Engineer: The target is an aspartyl protease family protein from Bacteroidota.

Target sequence: MKKQFTLAMVLITSLVANVSHAQIVAVQQANYTHKPIVEMTINNKKTWVLLDTGSDITILDIKSKKEFGFNTFEKDGYMVPGFGSENNRLRRATNVNLMFGDVRLRSAMFAFDLTTIAESIENRTGKRITAIIGTNLMRTYGFVIDMGNNSVVMYCKIKNSEVNKPYLLSLETQNEFN

Starting minibinder: MTFYEKLAKKALNTDNEKELREDYEFMESIFEGYDDVSDEDKEEFLKELEPLKKAYDKVKKKLSQ

Predicted complex (target, then binder):
Amino acid sequence: MKKQFTLAMVLITSLVANVSHAQIVAVQQANYTHKPIVEMTINNKKTWVLLDTGSDITILDIKSKKEFGFNTFEKDGYMVPGFGSENNRLRRATNVNLMFGDVRLRSAMFAFDLTTIAESIENRTGKRITAIIGTNLMRTYGFVIDMGNNSVVMYCKIKNSEVNKPYLLSLETQNEFN
Amino acid sequence: MTFYEKLAKKALNTDNEKELREDYEFMESIFEGYDDVSDEDKEEFLKELEPLKKAYDKVKKKLSQ
């Protein structure tokens, strides 16, 4: 008996047989205003994150900087209109290894104080988020948020030059029309 | 408008030199913060950042004068 099939891969494969590169993580919505919360790792430490279709960019909670060991560019802080202050600026984050399952998610990463939303979610669910995942990242990695089944599926594609050549050609065509 | 489009619009309309330099330095950090990005994945970053590129180049030129 092949024990590798016991990683729930057999069940997932039967559900998504028409998706050759799918990676499925069954994550229930964490009971907060119909927003999906999933488990990821940041620099090898497990944490909860919010998949936020209302944000273009991916933001880490700046108060978790020491815990997860990422860095920020301090002199390049950006005052966020309506919410920013001298002490609460959006910053570029670096040294971030964000993983969903076995897949590293790459995007420009930012840091901001997420205390308000993190406390609101924690009070209702018992789970504290440390990041908001934005739509740029979710589009790149093929995220599907299934509110009806309380699940999130990522259709991860193999990223090598031979598999991604049609995508690269599309990108080059877009840039020419700008 | 996307976040990068909003940032680009703000930077192009900023008259205060201190604010303009802060906008420039923030944009610079976005383009230079590739420590965790492989060469293969840089094309995804450049596509994401396309709306910002023209503003960045214009502001860079303006501040060099």
């Amino acid at each position: 008996m092949k024990k590798q099939f016991t990683l729930a891969m057999v069940l997932i494969t039967s559900l998504v047989a028409n998706v050759s590169h799918a990676q499925i993580v069954a994550v229930q919505q964490a009971n907060y205003t119909h927003k999906p919360i999933v488990e990821m790792t940041i620099n090898n430490k497990k944490t909860w994150v919010l998949l936020d279709t209302g944000s273009d960019i991916t933001i880490l909670d700046i108060k978790s900087k020491k815990e997860f060991g990422f860095n920020t560019f301090e002199k390049d802080g950006y005052m966020v209109p309506g919410f920013g202050s001298e002490n609460n600026r959006l910053r570029r984050a670096t040294n971030v290894n964000l993983m969903f399952g076995d897949v590293r998610l790459r995007s420009a990463m930012f840091a901001f104080d997420l205390t308000t939303i993190a406390e609101s979610i924690e009070n209702r669910t018992g789970k504290r988020i440390t990041a908001i995942i934005g739509t740029n990242l979710m589009r790149t990695y093929g995220f599907v948020i299934d509110m009806g089944n309380n699940s999130v599926v990522m259709y991860c594609k193999i990223k090598n030059s031979e598999v991604n050549k049609p995508y690269l050609l599309s990108l080059e065509t877009q840039n020419e029309f700008n | 408008m996307t976040f990068y489009e909003k940032l680009a619009k703000k930077a192009l309309n900023t008259d205060n030199e201190k604010e303009l330099r802060e906008d420039y330095e923030f944009m610079e950090s976005i383009f230079e913060g590739y420590d965790d990005v492989s060469d293969e994945d840089k094309e995804e970053f450049l596509k994401e950042l396309e709306p910002l590129k023209k503003a960045y180049d214009k502001v860079k030129k303006k501040l060099s004068q």

Analyst: Every structure and outcome here is computed, with nothing measured in a lab.

Engineer: What does F3P/E40K do to the binder? F3 rests against target D56, I57 and L90, with a backbone hydrogen bond to D56. E40 grazes target K159 and N160.

Analyst: It gives a predicted loss, and the binder can't be placed reliably. Proline removes both an aromatic ring and a backbone NH, which may matter, though E40K could contribute.

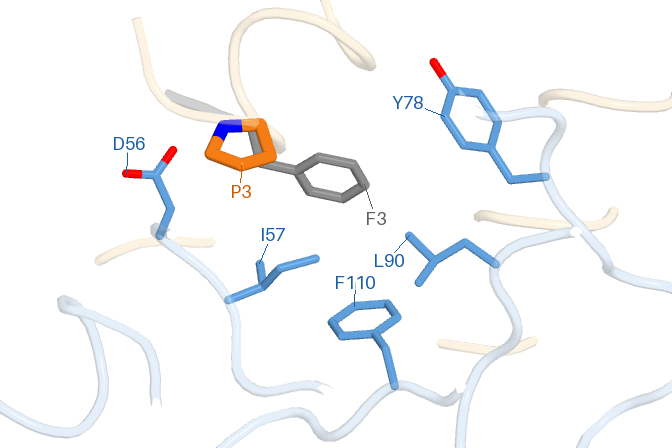
F3P overlaid on the earlier pose near target D56, I57 and L90, with the old side chain gray, the new orange and target residues blue. Each close-up shows one of several predicted models, with close polar atoms joined by dashes; a bond that most other predictions lack is treated as absent in the text.

Engineer: And L7F/E50I? L7 lies against target Y78, while E50 has no stable contact.

Analyst: Also a predicted loss, without a trustworthy pose. Phenylalanine may crowd Y78, or isoleucine may suit position 50 poorly.

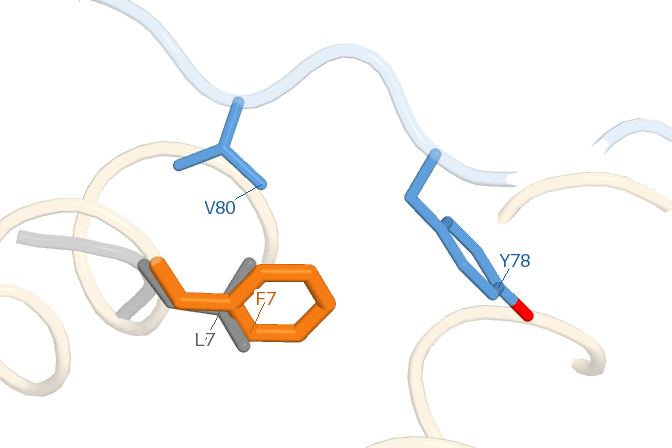
L7F beside target Y78 and V80.

Engineer: How about E25L/E50L? Of the two, only E25 reaches the target, brushing its K75 and D76.

Analyst: The result is a predicted loss. The binder shifts, with L25 only skimming K75 and L50 unengaged. Both edits seem to give up charge without adding useful packing.

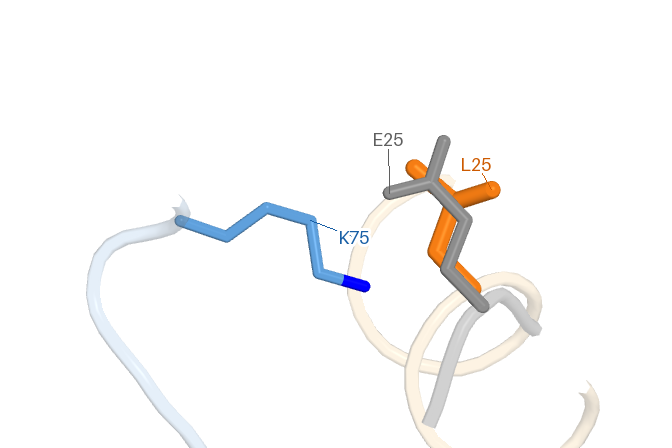
E25L near target K75, with the old binder overlaid on the new pose.

Engineer: What about Y34D/S38D? Y34 lightly touches target R92, and S38 target R106.

Analyst: A large predicted gain makes this candidate the working design. In a shifted pose, D38 forms salt bridges with target R106 and K157, while D34 has no steady partner. Binder D36 now pairs with target R92, hydrogen-bonds backbone to backbone with S107 and sits against A108. Added negative charge probably suits this basic patch, although neither edit is isolated.

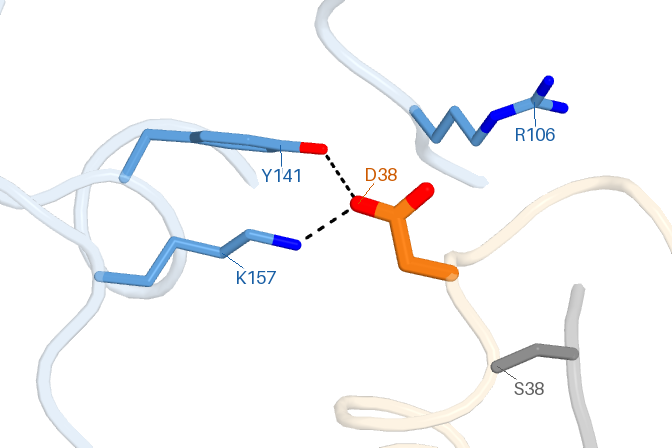
S38D near target R106, Y141 and K157, with the old binder overlaid on the new pose.

Engineer: From there, Y4F/S29K? Y4 grazes target A108, F110 and N136. S29 lies against target F73 and R92, its backbone hydrogen-bonding to R92.

Analyst: That brings a large predicted loss. F4 meets target I57 and K29 keeps serine's contacts, but binder F26 leaves target R91 and binder D36 leaves target A108. Lysine beside R92 may be repelled.

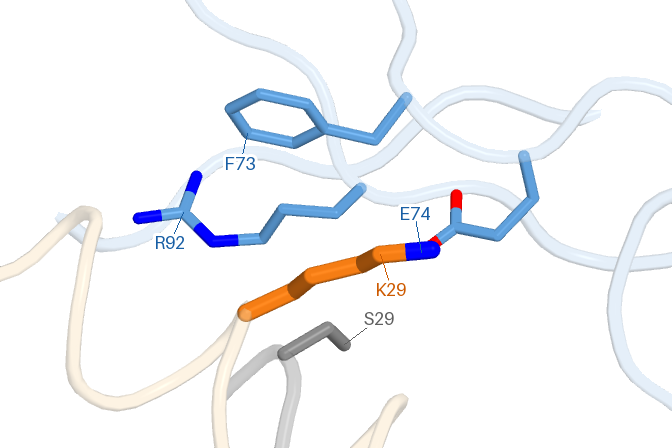
S29K among target F73, E74 and R92.

Engineer: What happens with M1Y/D38H? M1 brushes target D56, and D38 bridges target R106 and K157.

Analyst: A loss is predicted. Y1 still only brushes D56, while H38 leans on R106 without either salt bridge. The missing negative charge is a likely cause.

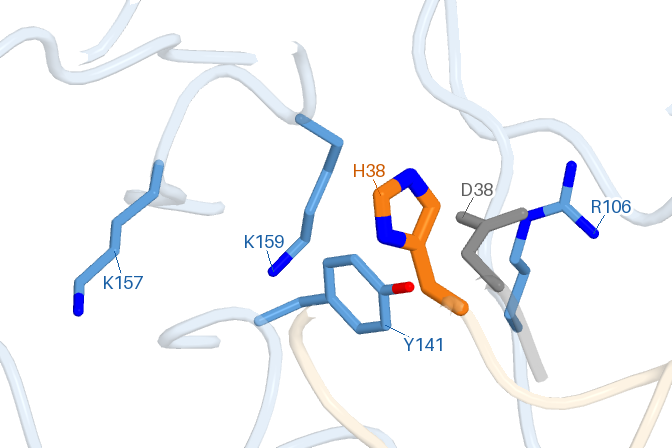
D38H near target R106, Y141, K157 and K159.

Engineer: And F26Y/D38I? That replaces the same aspartate, plus a ring nestled against target L90, R91 and F110.

Analyst: Here the predicted loss is large. The binder moves, Y26 contacts target Y78 and F110, and I38 scarcely reaches target R106. Binder D41 also loses its salt bridge to target K157. Lost charge pairing and a hydroxyl in a largely nonpolar site could both hurt.

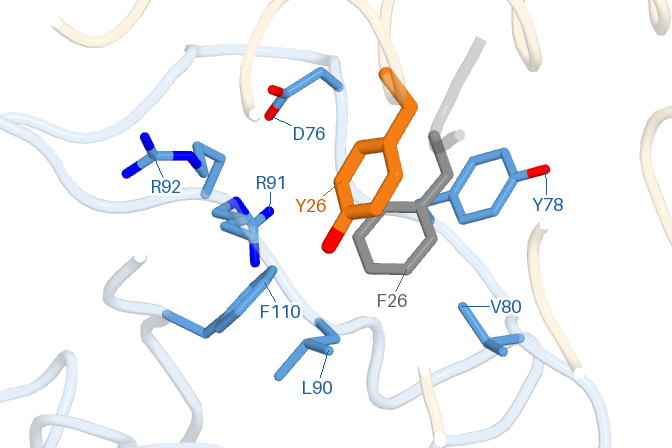
F26Y amid target Y78, L90, R91 and F110.

Engineer: How does K6F/G33D fare? K6 has no regular partner, and G33 just reaches target R92.

Analyst: It suffers a large predicted loss. F6 finds target P81, but D33 makes no stable contact, and in the altered pose binder D34 replaces D36 in pairing with R92. The loop may need glycine's flexibility.

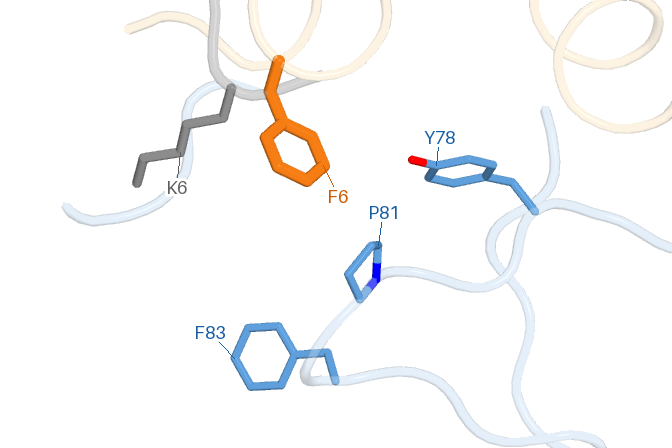
K6F near target Y78, P81 and F83.

Engineer: What of E40S/F45L? E40 forms a salt bridge with target K157, and F45 rests on target A108.

Analyst: That pair yields a predicted loss. Neither new residue holds a contact, and as the binder shifts, its D36 loses its links to target R92, S107 and A108. Either removed contact may have steadied the pose.

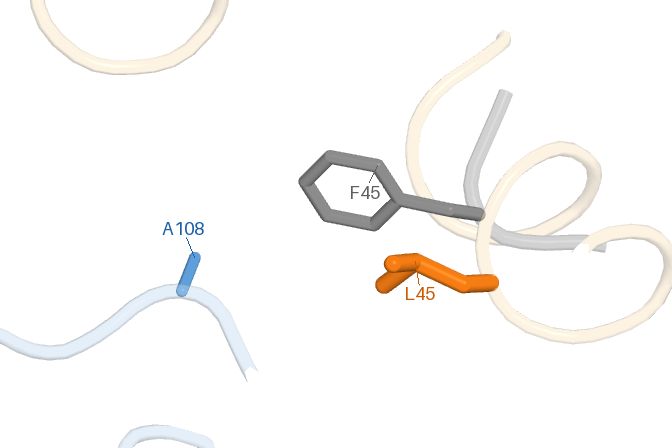
F45L with target A108.

Engineer: And V37D/E44D? V37 skims target R106 and S107, while E44 has no lasting contact.

Analyst: The prediction is about level, so the working design stays. D37 pairs with target R104, and D44 pairs with target K159 and touches T140. The shifted pose costs binder D36 those same links, perhaps cancelling the benefit.

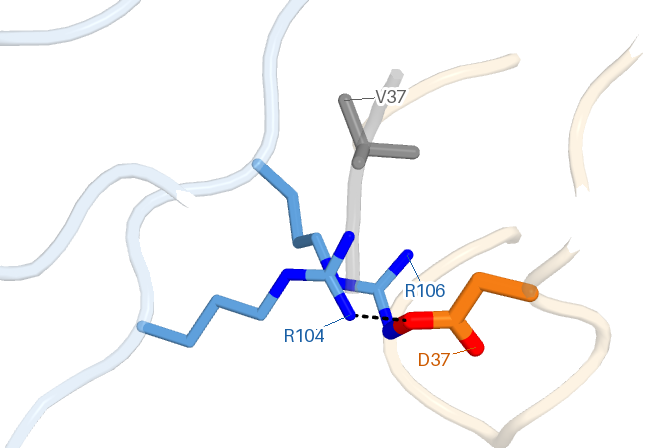
V37D near target R104 and R106, with the old binder overlaid on the new pose.

Engineer: What does E19D/E48S do? E19 has no steady partner, and E48 grazes target N136 and R139.

Analyst: Essentially no change is predicted, and the edits aren't kept. Neither replacement engages the target, suggesting these side chains contribute little here.

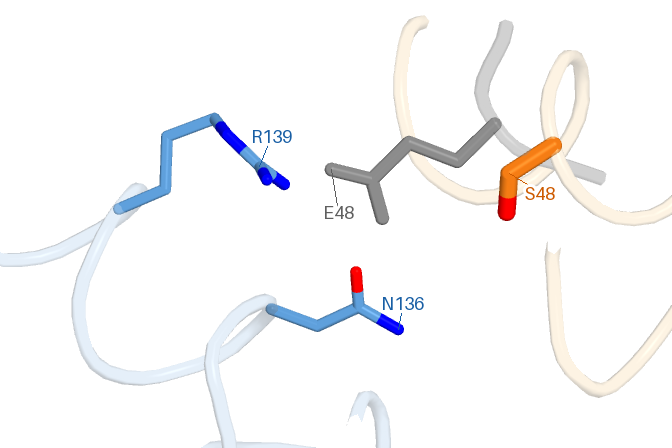
E48S with target N136 and R139.

Engineer: How about E25I/F45V? E25 is currently unengaged, and F45 sits on target A108.

Analyst: It comes out roughly even and isn't adopted. The binder shifts, setting I25 against target D76 and V45 against target R106 and S107. New packing may offset binder D36's lost bonds to target R92 and S107.

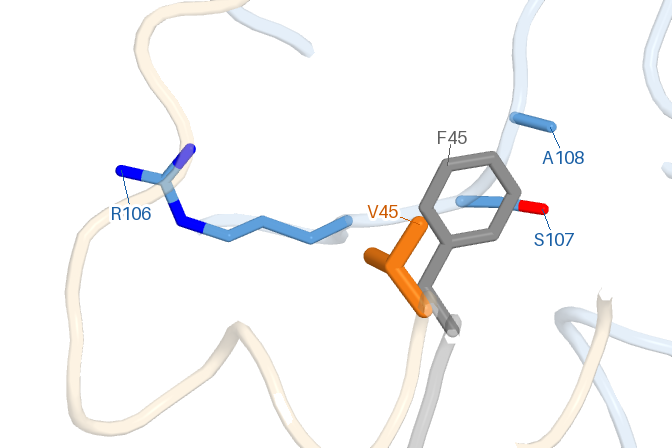
F45V near target R106, S107 and A108, with the old binder overlaid on the new pose.

Engineer: And S29G/E44P? S29 contacts target F73 and R92, whereas E44 lacks a stable partner.

Analyst: This candidate shows a predicted loss. The pose changes, G29 retains only the backbone hydrogen bond to R92, and P44 brushes target T140. Both positions lie in helices, which glycine and proline may destabilize.

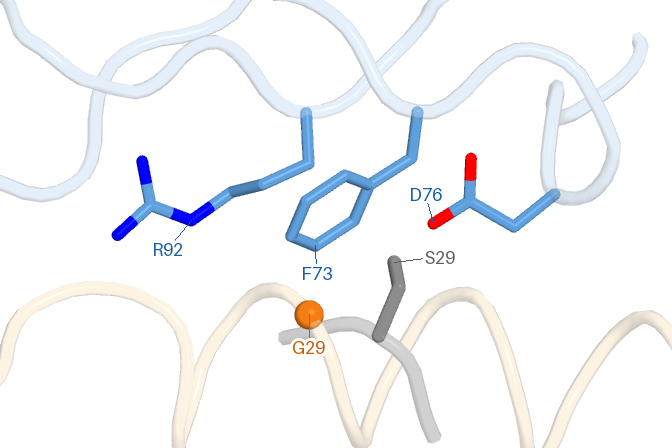
S29G beside target F73, D76 and R92.

Engineer: What about A11V/E22K? Neither old residue, in the first and second helices respectively, steadily contacts the target.

Analyst: It earns a predicted gain and becomes the working design. K22 lies against target D76, binder F3 picks up target Y78, and V11 remains unengaged. Lysine may suit acidic D76, but it also approaches the target's positive R89, so the contacts don't fully explain the gain.

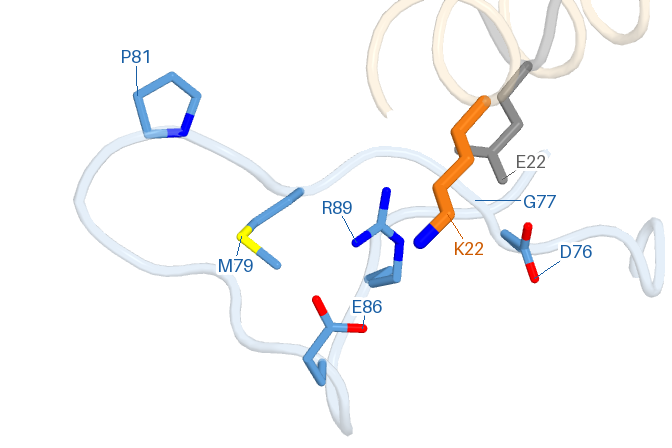
E22K among target D76, E86 and R89.

Engineer: From that design, D36N/K53V? D36 pairs with target R92, bonds to S107's backbone and touches A108. K53 has no consistent contact.

Analyst: The outcome is a predicted loss. N36 keeps the backbone bond and hydrogen-bonds to target R104, but gives up R92 and A108, while V53 finds no partner. Binder D34 takes up R92, yet binder D38 and D41 lose bonds to target Y141 and K157, respectively. The charge at 36 may help position the loop.

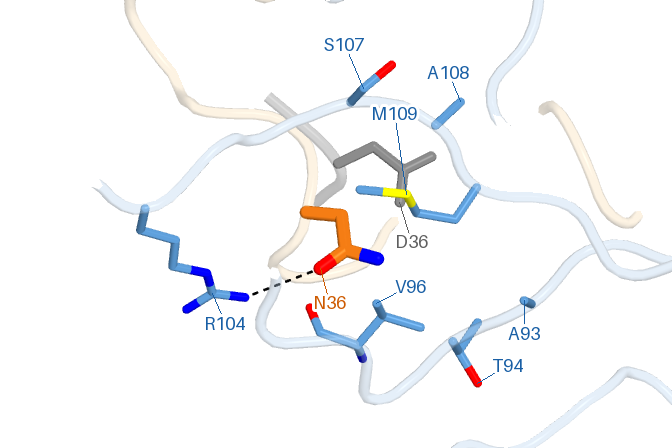
D36N near target R104, S107 and A108.

Engineer: Which design comes out best overall?

Analyst: The one carrying Y34D/S38D and A11V/E22K, a large predicted gain over the start, with a confidently modelled interface.

Its sequence: MTFYEKLAKKVLNTDNEKELRKDYEFMESIFEGDDDVDDEDKEEFLKELEPLKKAYDKVKKKLSQ

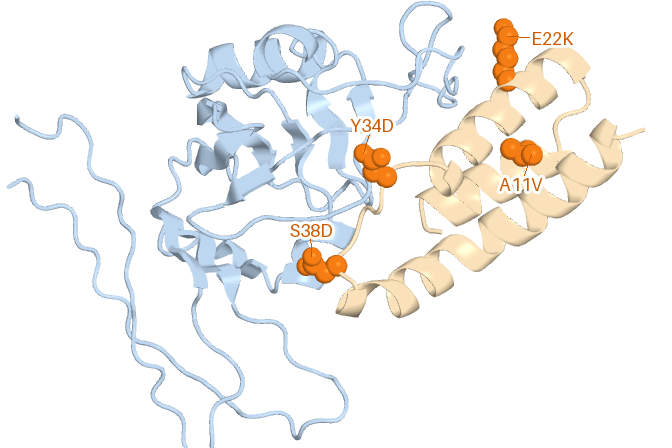
The final complex, with the target pale blue, the binder pale orange and side chains that differ from the start as orange spheres.

Engineer: What does this target want from a binder?

Analyst: The predictions favor nonpolar packing beside an acidic loop. Binder F3, L7, F26 and I30 supply aromatic and aliphatic side chains that together cover target I57, Y78, L90 and F110. Small, polar S29 fits against target F73 and R92, and binder F45 covers target A108, though valine there is tolerated alongside E25I. Binder aspartates 36, 38 and 41 meet the target's basic R92, R106 and K157.

Because edits come in pairs, individual preferences remain inferences. The predictions argue against neutralizing binder position 36 or 38, enlarging 7 or 26, putting lysine at 29, replacing loop G33 with aspartate, and introducing proline or glycine into the helices.